The target was a UPF0033 domain-containing protein.

Target sequence: MADITVDTKGLACPMPIVKAKKALDGLQSGQTMEVLSTDKGSLNDFTAWVKQTKNEMVSYGEENGVYKFLVKKG

Starting nanobody (VHH) sequence: EVQLVESGGGLVQPGRSLTLSCAASGFTVSTFIMGWYRQAPGKQRELVAAIWKESPAYADSVKGRFTISRDNAKNSIYLQMNSLRPEDTALYYCAALDLYTPNPAYWGQGTQVTVSS

Predicted structure:
Amino acid sequence: MADITVDTKGLACPMPIVKAKKALDGLQSGQTMEVLSTDKGSLNDFTAWVKQTKNEMVSYGEENGVYKFLVKKG
Amino acid sequence: EVQLVESGGGLVQPGRSLTLSCAASGFTVSTFIMGWYRQAPGKQRELVAAIWKESPAYADSVKGRFTISRDNAKNSIYLQMNSLRPEDTALYYCAALDLYTPNPAYWGQGTQVTVSS
């Protein structure tokens, strides 16, 4: 399980990524964050954001309109 | 140096409109998450509206009444506030967040909006 879960279901861009960044900035290297989002743009936004930082996208997926991202703090 | 300068606040009657402006310097507004926050006396600062790329988001209390916009040529963002209510009375702040650094958000000094009957 992730060290923290950030639930952003029902929030529109850019709020999922704003909340995720705040939570991730509070983690130590090696800790994990799970983000839940229902925003259609989240897949592209989160993957691009994580790629541009020193963090790792451990996994991501979508089920029934809910995107789930597992990010490891680098 | 990053600076955010808000303007456009004032005293207005309920039901009227105001447009707030935020001029940015030291960075390009299109590369940051930009937003408007407000703080009423005795309350915590709360999000009003935010914009990143072309996607705006609003607090439920202002949906349908407020519109955030961005003018890249003027390196500015705006908040169009319609159908103002006494509950909208607050100090309104412009904020900018760089996703790609650990820096905290940048804040303006605020512009006062007072809605009084």

Every structure and binding outcome here was computed, not measured in an experiment.

In the first round, the predicted affinity conferred by I51V+W52L trailed that of the starting nanobody, which remained the working design. In the binder's CDR2, W52 had rested against target P14, I17 and D45, while I51 only grazed P14. The variant could not be placed reliably on the target. Leucine may have covered too little of the surface under the broad tryptophan ring, although the two substitutions were not separated.

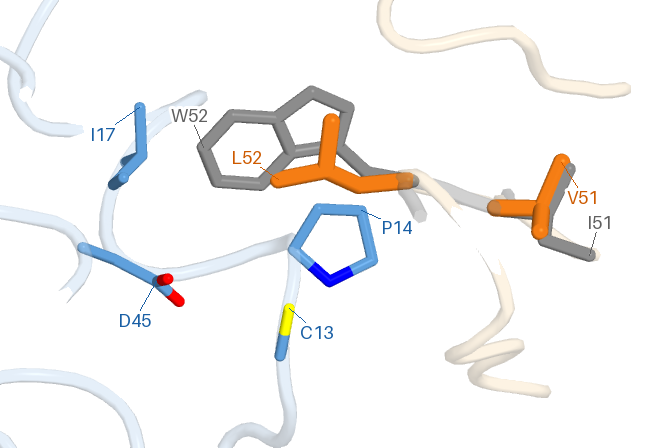
Binder substitutions I51V+W52L are shown with target C13, P14, I17 and D45, with old side chains in gray, new ones in orange and target residues in blue. Each close-up shows one of several predicted models, with close polar atoms joined by dashes; the discussion ignores those that don't recur across predictions.

In round two, W52M+L99W lowered predicted binding. Besides replacing the CDR2 tryptophan, it enlarged L99 in CDR3, which had nestled among target I17, K21 and W49 and made a backbone hydrogen bond to W49. No dependable model of the complex emerged, so lost ring contact, crowding at position 99 or both could have been responsible.

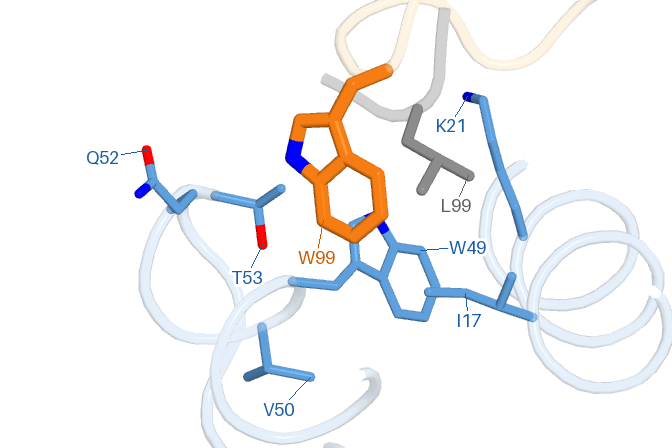
L99W is shown with target I17, K21 and W49, with the variant laid onto the earlier design's pose.

Round three tried A57L: modelled binding deteriorated versus the working design. The small CDR2 alanine had sat against A12 in a target loop. The variant's binding position was uncertain, but a spot that suited a methyl group plausibly lacked room for leucine.

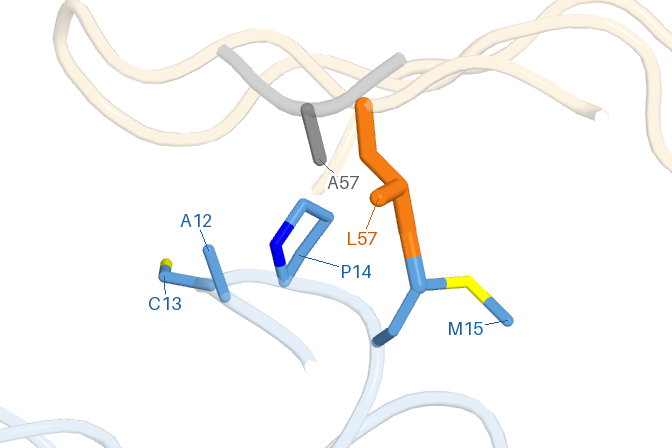
A57L is shown beside target A12, C13, P14 and M15.

Versus the working design, the I33V variant of round four was predicted to be the stronger binder, and it was carried forward. This CDR1 position lay against target P14 and V18 both before and after. Valine keeps isoleucine's branched, nonpolar character with one carbon fewer and may have fitted more comfortably, though the unchanged contacts did not explain the gain.

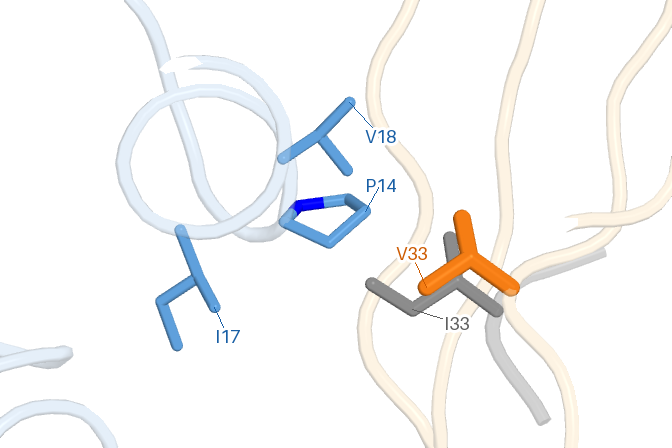
I33V is shown with target P14, I17 and V18.

In the models of round five, the W52M variant bound less favorably than the working design. Methionine still met target P14 but lost tryptophan's contacts with I17 and D45, and the neighboring binder residue K53 lost its salt bridge to D45. This suggested that the large, rigid ring both covered the target surface and helped hold CDR2 in place for the charge pair.

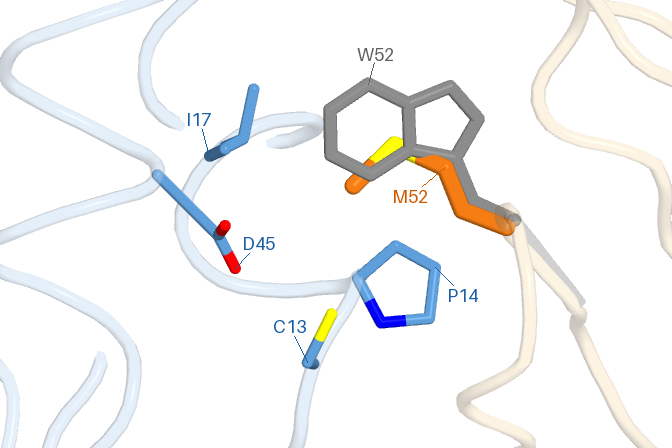
W52M is shown with target C13, P14, I17 and D45.

The computed affinity conferred by A57I in round six fell far below that of the working design. Alanine had touched target A12, and with isoleucine no convincing bound arrangement was found. Both leucine and isoleucine had now fared poorly here, pointing to limited space beside the target loop.

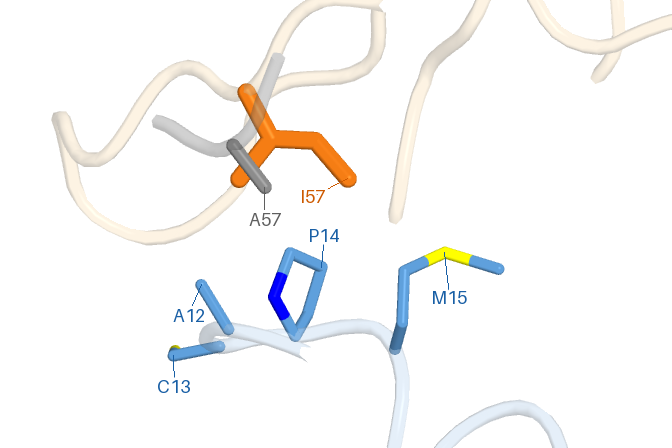
A57I is shown beside target A12, C13, P14 and M15.

In round seven, T101P sharply lowered predicted binding. T101 in CDR3 had made a backbone hydrogen bond to target K21. Proline restricts the backbone and removes its amide hydrogen, so it may have distorted this part of the loop, although the modelled complex was too uncertain to show that.

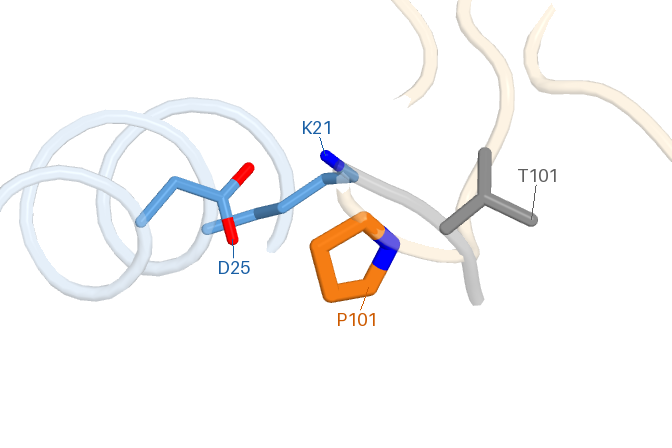
T101P is shown with target K21 and D25, with the variant superimposed on the earlier design's pose.

Round eight tried L99I+Y100E: predicted binding deteriorated greatly. In the working design, binder L99 lay against target I17, V18 and K21, while Y100 contacted target W49, Q52 and T53 and hydrogen-bonded to Q52. The variant had no reliable placement. Branching nearer the backbone at 99 could have spoiled the fit, and glutamate at 100 put a charge where an aromatic ring had been, but their shares of the loss were unknown.

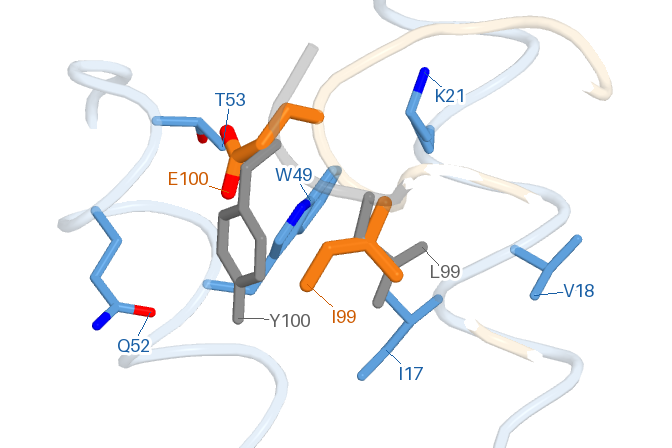
L99I+Y100E is shown on the earlier design's pose, with target I17, V18, K21, W49, Q52 and T53.

Against the working design, the Y100F+T101H variant of round nine was expected to be the weaker binder. Phenylalanine stayed against target W49 and Q52 but, lacking tyrosine's hydroxyl, made no hydrogen bond to Q52, and it no longer reached T53. H101 kept the backbone hydrogen bond to target K21. Binder D98 and N103 gained backbone bonds to that same lysine, while W52 lost contact with target D45. The added bonds apparently did not offset the losses.

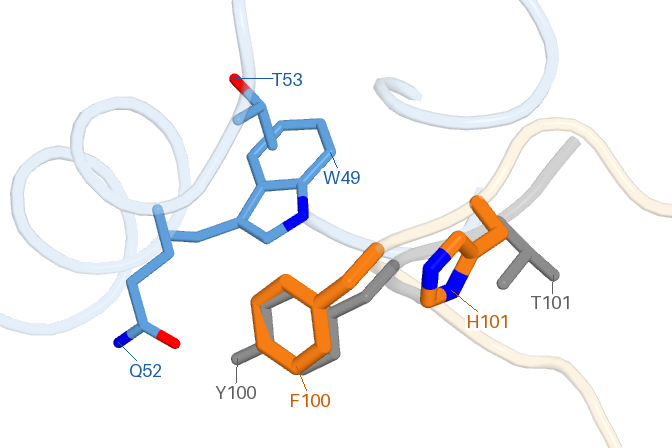
Y100F+T101H is shown with target W49, Q52 and T53.

In the models of round ten, the A50M+L99F variant bound far less favorably than the working design. A50 in CDR2 had sat against target P14, and L99 against the target helix bearing I17, V18 and K21. Both substitutions added bulk where the surfaces already met. Crowding was therefore a reasonable guess, with no trustworthy structure to confirm it.

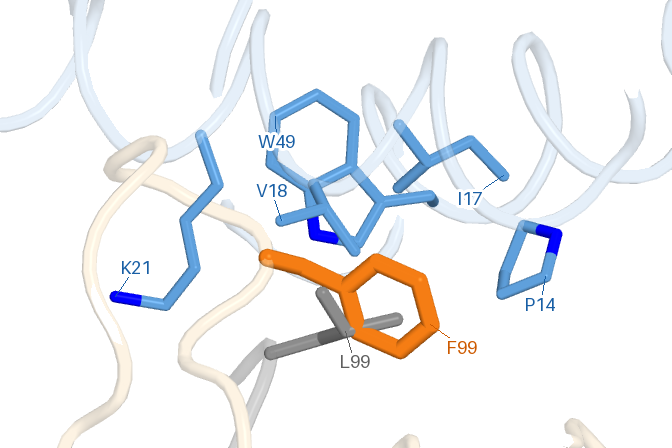
L99F is shown on the earlier design's pose, with target P14, I17, V18, K21 and W49.

The predicted affinity conferred by V33T+S55I in round eleven trailed that of the working design by a wide margin. Threonine resembles valine in shape but brought a hydroxyl to a position facing the target's nonpolar P14 and V18. Isoleucine enlarged a small CDR2 residue that had touched target C13. How the variant would sit was unresolved, and either buried polarity or excess bulk could have hurt.

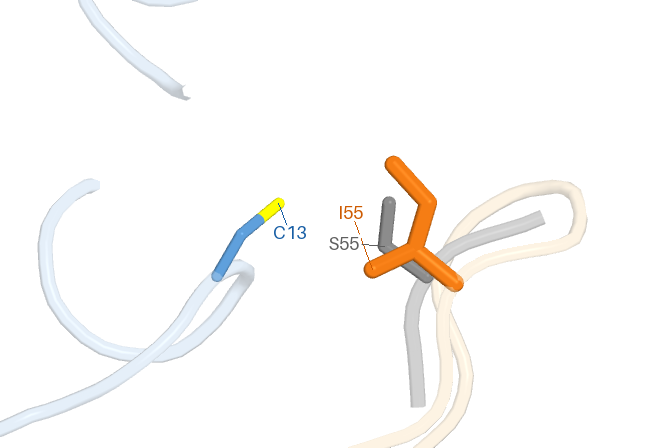
S55I is shown beside target C13, with the variant laid onto the earlier design's pose.

In round twelve, T101K greatly lowered computed binding, and the variant could not be positioned with confidence. Threonine's link to target K21 had been a backbone hydrogen bond, which lysine could also form. The contacts therefore did not explain why lysine fared so badly in this sequence.

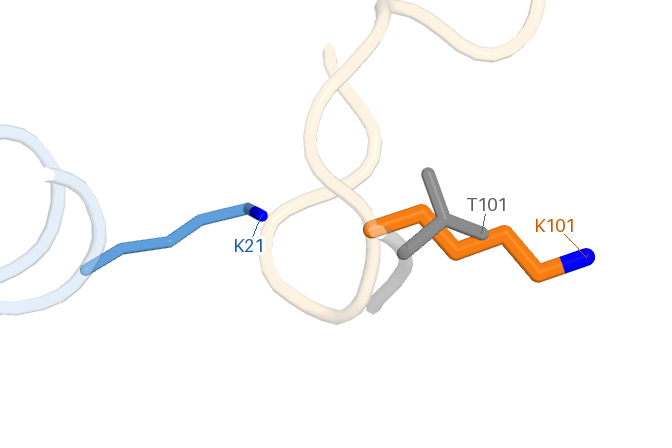
T101K is shown with target K21.

Round thirteen tried P104G+A105E: predicted binding improved, and the variant became the working design. Neither CDR3 position had been in steady contact with the target. Now E105 formed a salt bridge with target K22, and G104 brushed K21 and D25. Binder framework residue Y37 also gained a hydrogen bond to K22, and binder N103 settled against D25 with a backbone hydrogen bond. In exchange, Y100 gave up its hydrogen bond to target Q52 and its contact with T53. The new charge pair and glycine's flexibility may together have let the loop engage more of the helix, but neither substitution was tested alone.

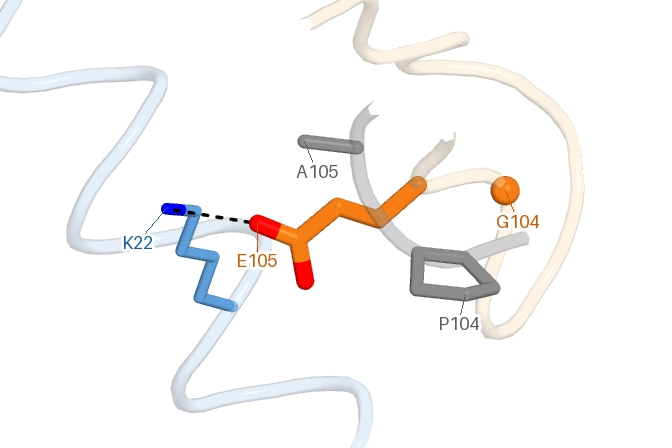
P104G+A105E is shown with target K22.

Versus this working design, the D98N+Y100N variant of round fourteen was predicted to be the weaker binder. Position 98 in CDR3 only skimmed target K21 with either side chain. N100 hydrogen-bonded to target Q52 but lost the ring's packing against W49 and Q52, and binder N103 no longer packed against target D25. A small polar side chain seemed a poor exchange for an aromatic surface, though D98N may also have contributed.

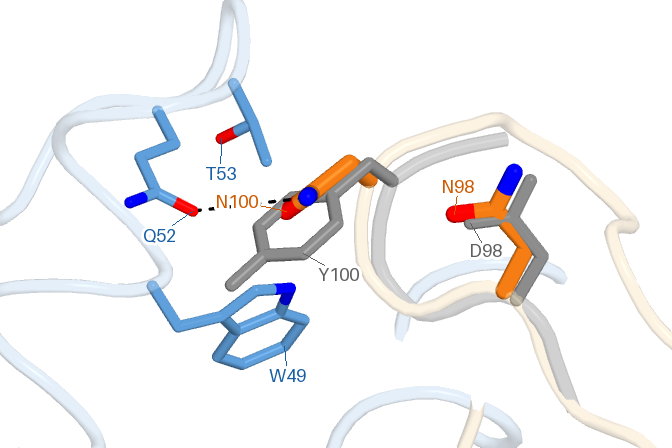
D98N+Y100N is shown with target W49, Q52 and T53.

In the models of round fifteen, the L97D+T101K variant bound far less favorably than the working design. L97 in CDR3 had lain against target V18 and K21. Aspartate formed a salt bridge with K21 but left V18, which binder L99 now touched, and K101 kept the backbone bond to K21. Binder Y37 lost its hydrogen bond to target K22, and N103 its packing against D25. The salt bridge may not have repaid the cost of putting a charge beside a nonpolar patch, although the effect of T101K could not be separated.

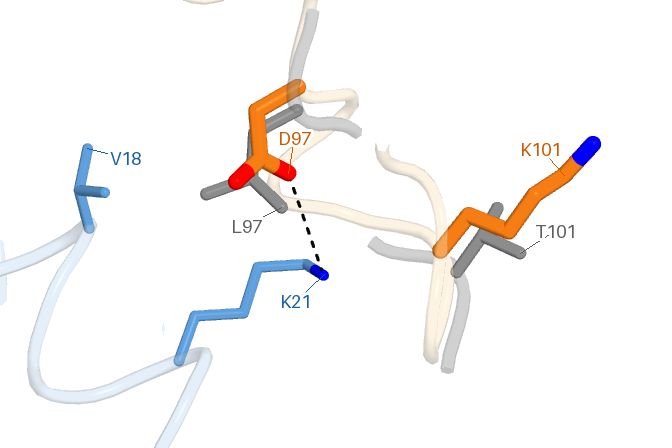
L97D+T101K is shown with target V18 and K21.

The predicted affinity conferred by P56A+T101K in round sixteen exceeded that of the working design, and both substitutions were kept. In CDR2, P56 had lightly touched target C13, and alanine grazed both C13 and P14. K101 preserved the backbone hydrogen bond to target K21. These small differences did not explain the gain. Because T101K alone had done so poorly in round twelve, its effect probably depended on context, whether P56A, the altered CDR3 at positions 104 and 105, or both.

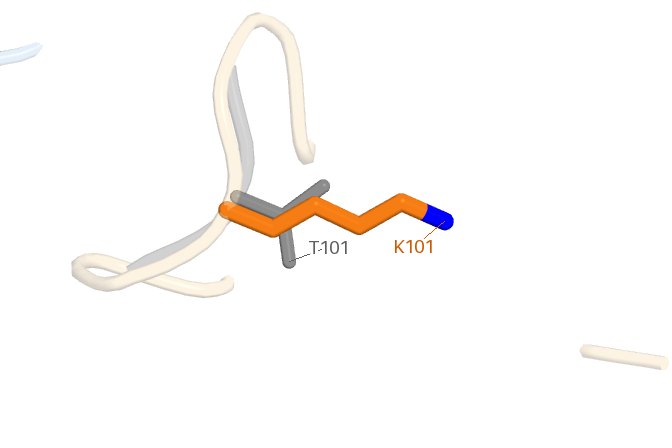
T101K is shown in close-up, with no target residue near enough to be drawn.

That variant was the best design overall. It carried I33V+P56A+T101K+P104G+A105E, had a confidently modelled interface, and was predicted to bind far better than the starting nanobody.

Final sequence: EVQLVESGGGLVQPGRSLTLSCAASGFTVSTFVMGWYRQAPGKQRELVAAIWKESAAYADSVKGRFTISRDNAKNSIYLQMNSLRPEDTALYYCAALDLYKPNGEYWGQGTQVTVSS

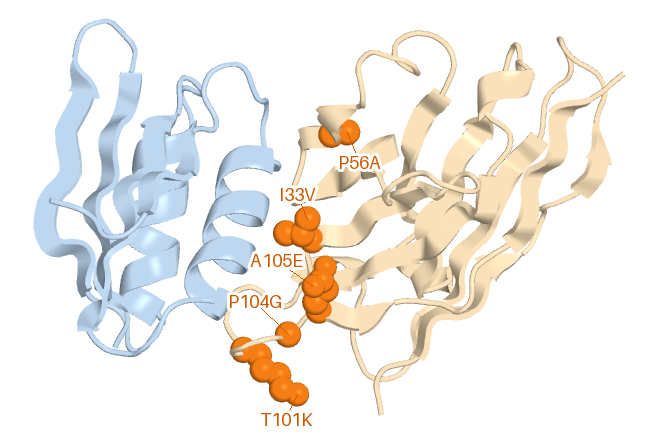
The whole final complex is shown with the target in pale blue, the binder in pale orange and the side chains that differ from the start as orange spheres.

Taken together, the predictions favored a closely fitted nonpolar surface over target P14, M15, I17 and V18. The binder supplied it with valine at 33, a broad tryptophan at 52, alanine at 50, leucines at 97 and 99, and the untested framework residue L47. Tyrosine was favored at binder position 100, against target W49 and Q52, and a small side chain at 57, against target A12. Polar contacts surrounded this core in the best model: binder K53 paired with target D45, binder E105 and Y37 engaged target K22, and binder positions 99, 101 and 103 made backbone hydrogen bonds to target W49, K21 and D25, respectively.

The clearest things to avoid, according to the predictions, were losing the ring at binder position 52, adding bulk at 57 and placing proline at 101, while lysine at 101 was favored only in one setting. Evidence from paired substitutions also argued, less directly, against polar residues at 33 or 97, larger ones at 50 or 55, reshaping L99 and removing the ring at 100. Extra hydrogen bonds or salt bridges did not by themselves ensure better predicted binding, and the favored designs kept the nonpolar core intact.